The binder covers a largely hydrophobic stretch of β-strands, edged by loops and a few charged side chains, on a cupin domain-containing protein from Alphaproteobacteria. The binder is a nanobody, with three variable loops (CDR1 to CDR3) on a framework. All structures and binding changes here come from computer modelling, with nothing measured.

Target sequence: MPKVSQRFDPQSVDWRHAIDASDPSFLIDYEYSLLGYDLETGRLDMMLRFGSNGGHCQRHRHIASTVTLVIEGEQHIDEIQPDGSIRSTVRKKGDYAFAEADALPHNERGGPDGGTVVLAISTPDGRLFEYFDADMNSVRILTIADYVDAWGSGSVPGALGQSRASAA

Starting nanobody: EVQLVESGGGLVQTGGSLRLSCTASGSISDFFFMGWYRQVPGTQYELVAGILSVGITFYEDSVKGRFTISRDNAKNTLYLQMNSLKPEDTGMYYCAGFSPLEGRMSWGQGTQVTVSS

In silico complex, binder last:
Amino acid sequence: MPKVSQRFDPQSVDWRHAIDASDPSFLIDYEYSLLGYDLETGRLDMMLRFGSNGGHCQRHRHIASTVTLVIEGEQHIDEIQPDGSIRSTVRKKGDYAFAEADALPHNERGGPDGGTVVLAISTPDGRLFEYFDADMNSVRILTIADYVDAWGSGSVPGALGQSRASAA
Amino acid sequence: EVQLVESGGGLVQTGGSLRLSCTASGSISDFFFMGWYRQVPGTQYELVAGILSVGITFYEDSVKGRFTISRDNAKNTLYLQMNSLKPEDTGMYYCAGFSPLEGRMSWGQGTQVTVSS
Repeated sequence: MPKVSQRFDPQSVDWRHAIDASDPSFLIDYEYSLLGYDLETGRLDMMLRFGSNGGHCQRHRHIASTVTLVIEGEQHIDEIQPDGSIRSTVRKKGDYAFAEADALPHNERGGPDGGTVVLAISTPDGRLFEYFDADMNSVRILTIADYVDAWGSGSVPGALGQSRASAA
Repeated sequence: EVQLVESGGGLVQTGGSLRLSCTASGSISDFFFMGWYRQVPGTQYELVAGILSVGITFYEDSVKGRFTISRDNAKNTLYLQMNSLKPEDTGMYYCAGFSPLEGRMSWGQGTQVTVSS
């Protein structure tokens, strides 16, 4: 089972770092912490932490319904619309958002002082996120079990290859 | 729809203590998140303290070490123990909770806390 703190203290929570700096124009740089899960009911609770350097998550959409609560800093979100345009949203400390299942693809990053968010995810079939490459091809679907396995092995789930070659 | 009702506010001197309670009309075990927000008139709401269903608590920096959030699922009640109160803690305090079943945040009516110097 993941380590759970009775009082939030970012130095007492186990964090795993997801980073892919192979393309400076698309910096993947964030941390996650698995807070809890229930495979029978299809629940996963986790935290994400972003710095202030523009590092973001890999482009993905939420297959599962998700509640997001901002507990430190800001969450900056760029959502890709069906027509290819970008809708940008900023959520501040204390804001929450509910996203229904099958959300549009997005990236998220921290604000000027970073950002920490808590995710509560409900997914009856266990599927969480669908990840996309730069051309918007689906490359991977992650499940609760994938997150549990990655956490237990000390690795990072759902990342595209960490060593993508950059064009010279 | 779950109703939330706050109690325990009042007038207290600087350095004093208060315990706020928030009682729900239904089970709070279904809430992913419960918390206390506060507002001084003419300002935005500030998240003071929160607790997740998994038991993780978090606090606004200005209240850390002085305030303690807790919940009793058997009594459907959320608490905020407020110690070492300061005049800047004065405001209307609201209990809030989010249940995935309702798909929105539920809010109480608020309870006034006034800290005199």

Numbering runs sequentially along each chain, rather than following an antibody scheme. Edits are always in the binder, and the target's residues are marked as such. Each mutant is built on the running best and compared with it, beginning with the starting nanobody.

## Mutant 1

Q: How does Phe32Ile/Leu52Phe, in CDR1 and CDR2, compare with the start?

A: It ranks worse. Phe32 lies against target Val67 and Ala120, and Leu52 against target Val118. The mutant cannot be placed reliably, so its contacts are unknown. Both replacements are hydrophobic, which suggests that shape matters too.

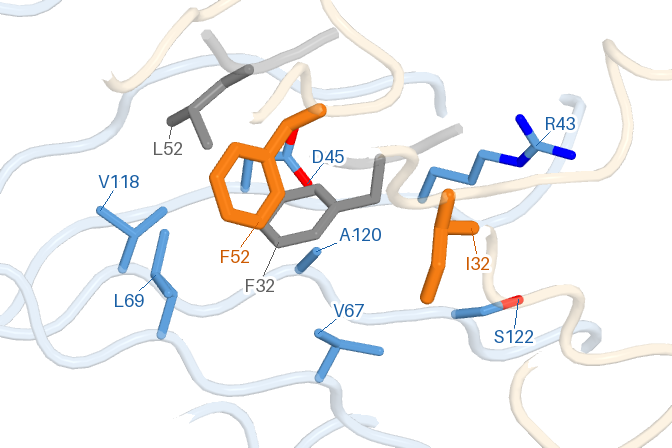
Phe32Ile/Leu52Phe near target Val67, Val118 and Ala120, with old side chains gray, new ones orange and target residues blue. Only one of the repeated predictions is pictured each time, with dashes for its possible hydrogen bonds; some don't hold up in repeat predictions, and the text doesn't count them.

## Mutant 2

Q: What does Phe58Met/Met105Val, in CDR2 and CDR3, do?

A: The modelled interaction gets weaker. Phe58 spans target Phe8, Leu69 and Ile71, while Met105 reaches target Tyr96. No dependable pose emerges, but losing a flat ring and shortening a side chain may leave these surfaces less well covered.

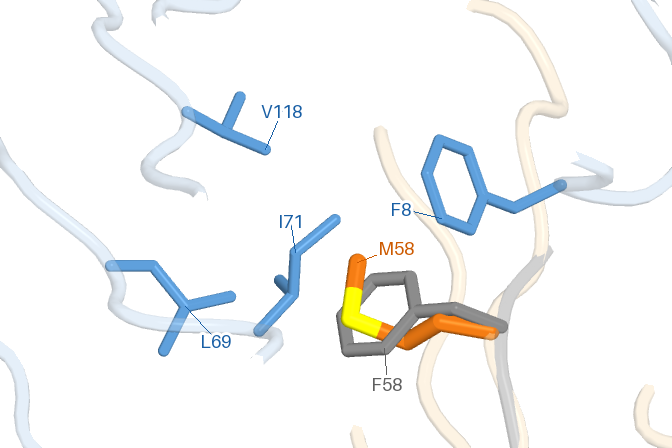
Phe58Met laid onto the earlier pose, near target Phe8, Leu69 and Ile71.

## Mutant 3

Q: What happens with the more polar pair Phe32Tyr/Leu52Gln?

A: This mutant ranks worse, and its placement is uncertain. The original residues face target Val67, Val118 and Ala120, whose side chains cannot hydrogen-bond, so a hydroxyl or amide might be buried without a partner.

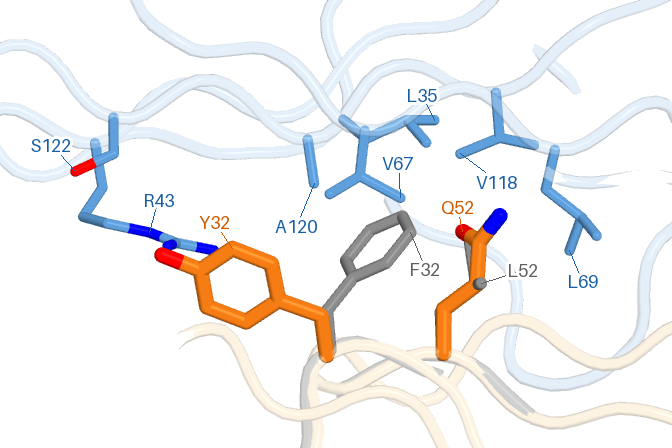
Phe32Tyr/Leu52Gln laid onto the earlier pose, near target Val67, Val118 and Ala120.

## Mutant 4

Q: How does Phe98Leu/Gly103Arg, both in CDR3, fare?

A: It ranks far better and becomes the running best. Binder Leu98 keeps the old ring's contacts with target Val67 and Phe98 but gives up target Tyr96. Where Gly103 only grazed target Phe98, Arg103 lies against it, hydrogen-bonds to the backbone of target Ala99 and forms a salt bridge with target Glu100. Arginine's long stem and charged tip suit a ring beside an acid, though the two edits share the credit.

The pose also shifts. Phe32 trades target Val67 for target Asp45 and Leu119, and the backbone of Tyr59 hydrogen-bonds to target Lys93. Ile56 leaves target Leu35, and Phe58 leaves target Leu69.

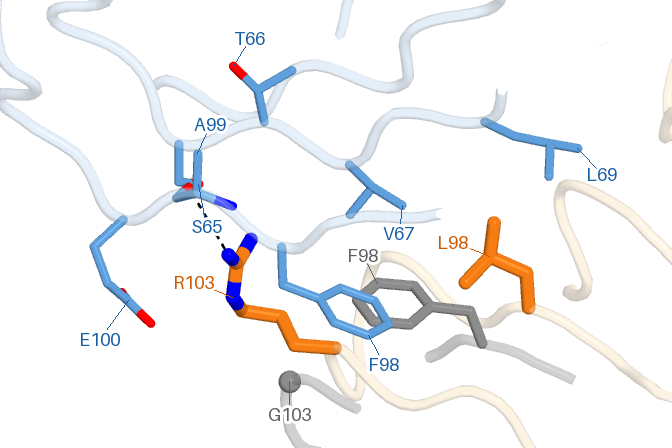
Phe98Leu/Gly103Arg near target Val67, Phe98, Ala99 and Glu100.

## Mutant 5

Q: With those edits carried forward, what comes of Phe33Arg/Phe58Gly, in CDR1 and CDR2?

A: The modelled interaction gets much weaker, with no reliable pose. Phe33 covers target Leu69, and Phe58 covers target Ile71. Putting a charge at one and removing the side chain at the other plausibly disrupts this hydrophobic patch.

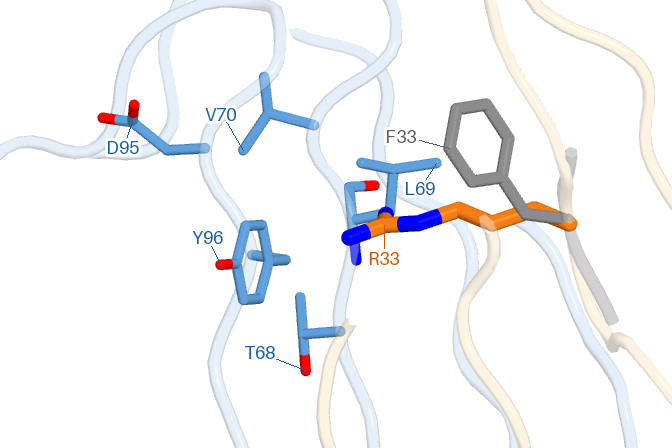
Phe33Arg laid onto the earlier pose, near target Leu69 and Tyr96.

## Mutant 6

Q: Where does Phe58Ile/Arg104Leu, in CDR2 and CDR3, rank?

A: It ranks worse. Ile58 still meets target Ile71, and Leu104, like the arginine, only brushes target Phe98. These unchanged contacts do not explain the drop.

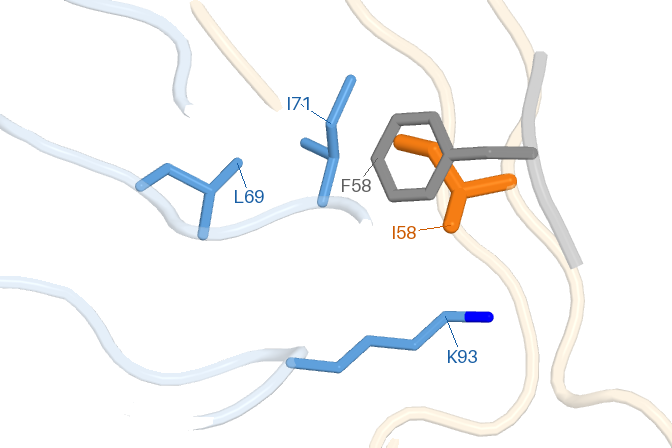
Phe58Ile near target Leu69, Ile71 and Lys93.

## Mutant 7

Q: And Phe58Leu/Arg104Met, at the same positions?

A: This pair ranks far worse. Leu58 retains target Ile71, and Met104 stays at the fringe of target Phe98, so again the contacts offer no explanation. A phenyl ring may fit in a way that aliphatic chains do not, but both mutants also lose the charge of Arg104.

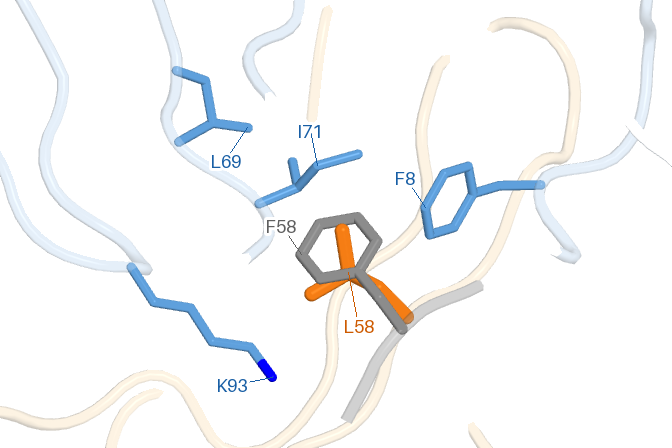
Phe58Leu near target Phe8, Leu69 and Ile71.

## Mutant 8

Q: What is the effect of Ser29Thr/Phe58Asn, in CDR1 and CDR2?

A: The modelled interaction weakens sharply. Position 29 has no lasting target contact either way. In a shifted pose, Asn58 meets target Phe8 instead of target Ile71, Ile56 touches target Arg7, and Asp61 moves away from the like charge of target Glu72. Losing the ring on target Ile71 probably outweighs that relief.

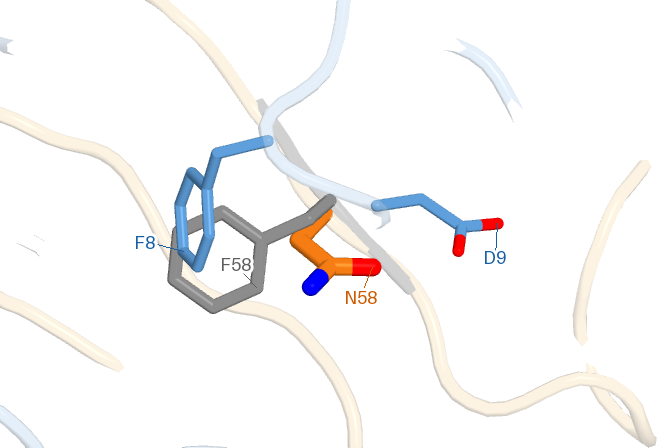
Phe58Asn near target Phe8 and Asp9, with the old binder laid onto the new pose.

## Mutant 9

Q: How does Phe32Trp/Arg103Glu, in CDR1 and CDR3, turn out?

A: It ranks far worse. Trp32 keeps target Val118, Leu119 and Ala120, adds target Val67 and Leu69, and now hydrogen-bonds to target Asp45. Glu103 still touches target Phe98 but loses the bonds to target Ala99 and Glu100. Placing one acid near another likely costs more than any gain from tryptophan, though neither edit is tested alone.

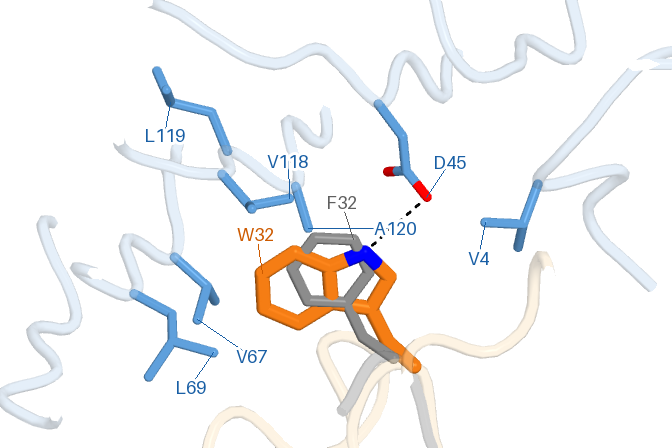
Phe32Trp near target Asp45, Val67, Leu69 and Val118 to Ala120.

## Mutant 10

Q: What follows from Pro100Thr/Arg104His, both in CDR3?

A: The modelled interaction gets weaker. Pro100 rests on target Ala120, whereas Thr100 meets target Val67, and Phe32 loses target Leu119. His104 remains marginal to target Phe98. Proline's rigidity may help hold the loop in place.

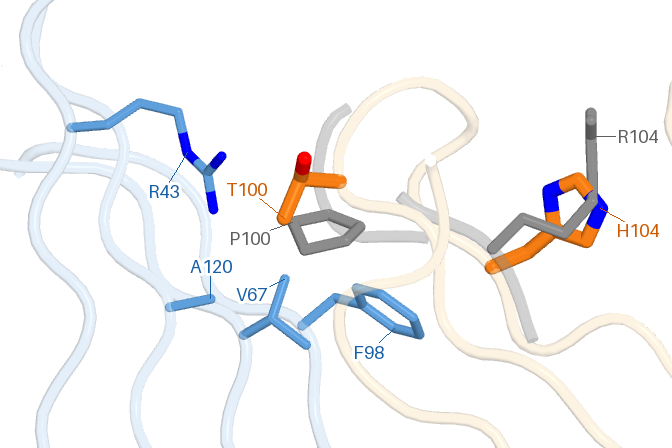
Pro100Thr/Arg104His near target Val67, Phe98 and Ala120.

## Mutant 11

Q: How does Asp30Ile/Arg103Tyr, in CDR1 and CDR3, compare?

A: It ranks worse. Neither residue at position 30 holds a steady contact. Tyr103 lies against target Phe98 and Ser65, hydrogen-bonding to the serine, but gives up the bonds to target Ala99 and Glu100. Pro100 gains target Arg43, while Phe32 loses target Asp45. The new hydrogen bond seems a poor exchange for the salt bridge.

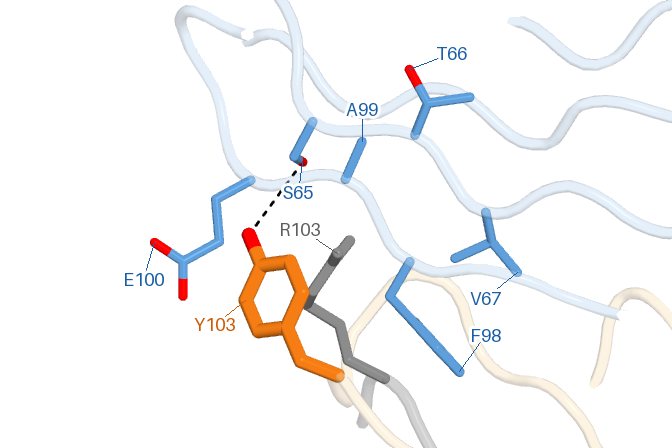
Arg103Tyr near target Ser65, Phe98, Ala99 and Glu100.

## Mutant 12

Q: What do two lysines in CDR3, Pro100Lys/Arg103Lys, bring?

A: The modelled interaction gets far weaker, and no trustworthy pose remains to show what replaces the contacts with target Ala120 and Phe98 to Glu100. Lys103 preserves the positive charge, so suspicion falls more on swapping a compact, rigid proline for a long, charged chain.

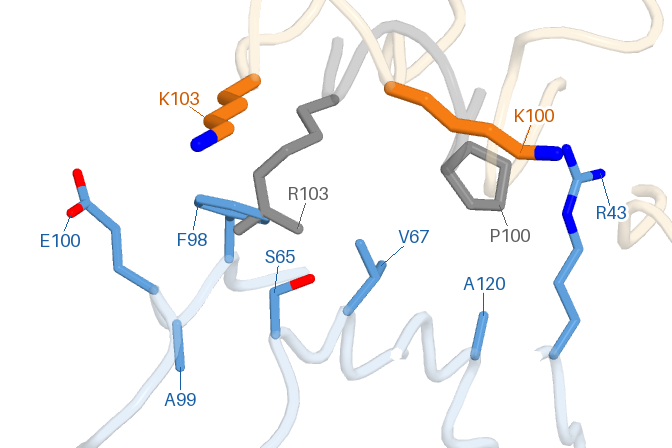
Pro100Lys/Arg103Lys near target Phe98, Glu100 and Ala120.

## Mutant 13

Q: Where does Ile56Tyr/Leu101Arg, in CDR2 and CDR3, land?

A: It ranks better and takes over as the running best. Ile56 touches only target Val13, while Tyr56 also reaches target Pro10, Met47 and Ile71. Nearby Val54 gains target Phe8 and Leu35. Position 101 makes no consistent contact before or after, so the larger ring filling a hydrophobic area is the likelier cause, although it is not isolated.

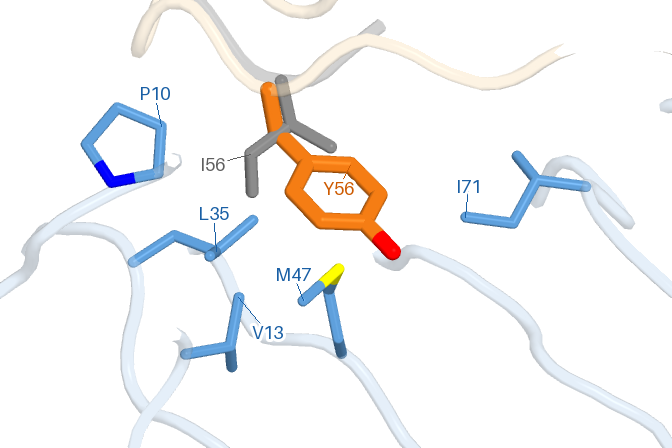
Ile56Tyr near target Pro10, Val13, Met47 and Ile71.

## Mutant 14

Q: On this new background, what does Phe58Tyr/Arg104Trp do?

A: It ranks far worse and cannot be positioned with confidence. Phe58 sits on target Ile71, and Arg104 skims target Phe98. An added hydroxyl or a bulky indole could be hard to accommodate, but which matters is unresolved.

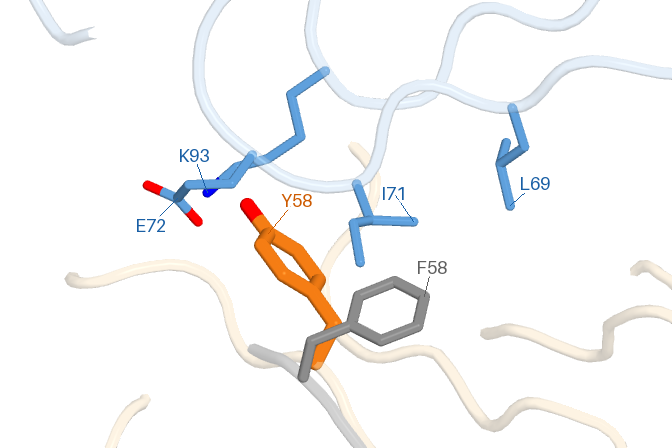
Phe58Tyr laid onto the earlier pose, near target Leu69, Ile71 and Lys93.

## Mutant 15

Q: How about Phe31Trp/Leu98Arg, in CDR1 and CDR3?

A: The modelled interaction becomes much weaker. Arg98 keeps target Val67 and Phe98 and adds packing and a hydrogen bond with target Tyr96. Position 31 goes from grazing target Met1 to grazing target Arg43, which now bonds to the backbone of Asp30. As the pose shifts, Phe32 leaves target Asp45, Val118 and Leu119 for target Ser65 and Val67. A side chain larger than leucine at 98 may push the binder out of place.

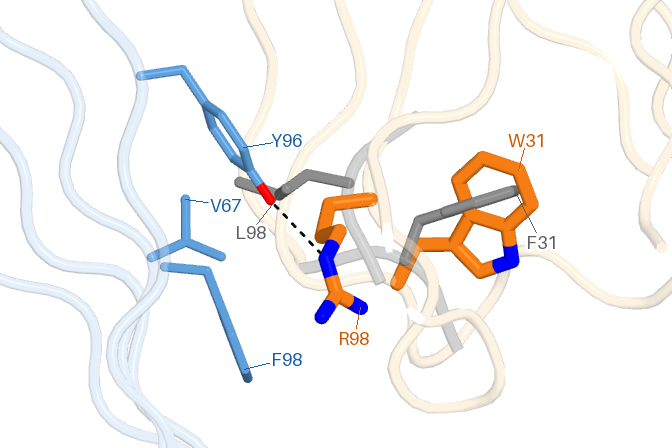
Phe31Trp/Leu98Arg near target Val67, Tyr96 and Phe98, with the old binder laid onto the new pose.

## Mutant 16

Q: What results from Phe32Trp/Leu98Phe, which restores the starting residue at 98?

A: It ranks far worse. Binder Phe98 touches target Val67 and Phe98, as leucine does, but the pose moves. Trp32 exchanges all of Phe32's partners for target Arg43, Ser65, Val67, Phe98 and Ser122. CDR2 picks up target Gly36, Arg43 and Asp45, while framework Tyr37 and Leu47 lose target Gly94. Extra bulk at either edited position may be responsible.

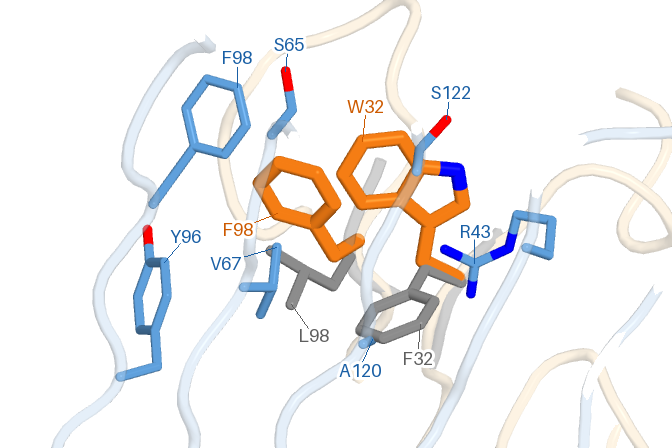
Phe32Trp/Leu98Phe near target Arg43, Val67 and Phe98, with the old binder laid onto the new pose.

## Mutant 17

Q: How does Tyr59Phe/Arg103Lys, in CDR2 and CDR3, fare?

A: It ranks about the same, so the running best stands. Tyr59 only brushes target Glu72 and Lys93, whereas Phe59 hydrogen-bonds to that lysine through its backbone. Lys103 keeps the salt bridge to target Glu100 but loses target Phe98 and Ala99. Positive charge may be what counts most at 103, unless Phe59 offsets a loss.

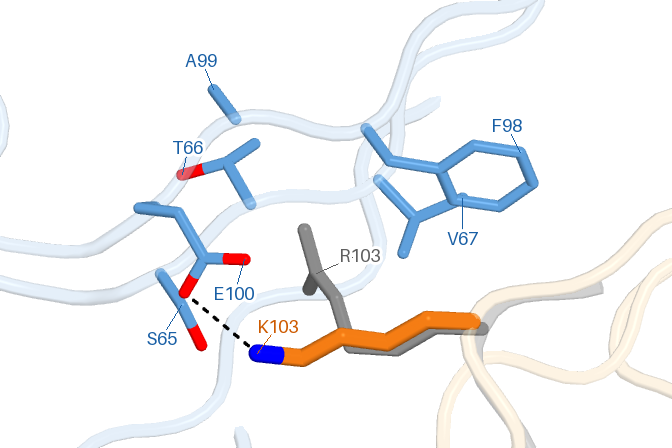
Arg103Lys near target Phe98, Ala99 and Glu100.

## What this target wants

The overall best is mutant 13, carrying Ile56Tyr/Phe98Leu/Leu101Arg/Gly103Arg. It ranks far better than the start, and its interface is predicted with confidence.

Final nanobody: EVQLVESGGGLVQTGGSLRLSCTASGSISDFFFMGWYRQVPGTQYELVAGILSVGYTFYEDSVKGRFTISRDNAKNTLYLQMNSLKPEDTGMYYCAGLSPRERRMSWGQGTQVTVSS

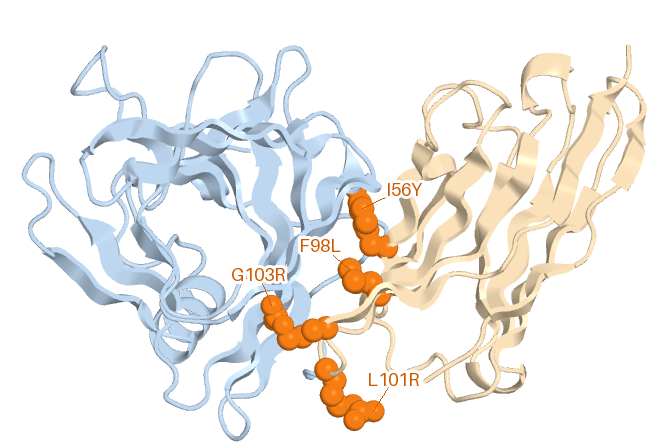
The final complex, with the target pale blue, the binder pale orange and side chains that differ from the start as orange spheres.

The predictions favor broad hydrophobic coverage with a positive charge at one edge, though every inference rests on paired edits. In CDR1, they favor Phe32 against target Val118 to Ala120 and Phe33 on target Leu69. In CDR2, Leu52 and Val54 cover target Val118, Phe8 and Leu35, while Tyr56 and Phe58 both meet target Ile71. Every mutant replacing Phe58 ranks worse.

In CDR3, the predictions favor a moderate-sized Leu98 against target Val67 and Phe98, Pro100 on target Ala120, and arginine or perhaps lysine at 103 beside target Glu100. Met105 and framework Trp107 cover target Tyr96. Elsewhere in the framework, Tyr37 and Leu47 meet target Gly94, and Glu60 pairs with target Lys93.

The predictions argue against extra bulk at 32 or 98, polar or charged replacements on the hydrophobic strands, and losing the positive charge at 103. Replacing Arg104 also accompanies a worse rank each time, despite its slight contact. Added contacts alone are a poor guide here, especially when they come with the loss of established ones.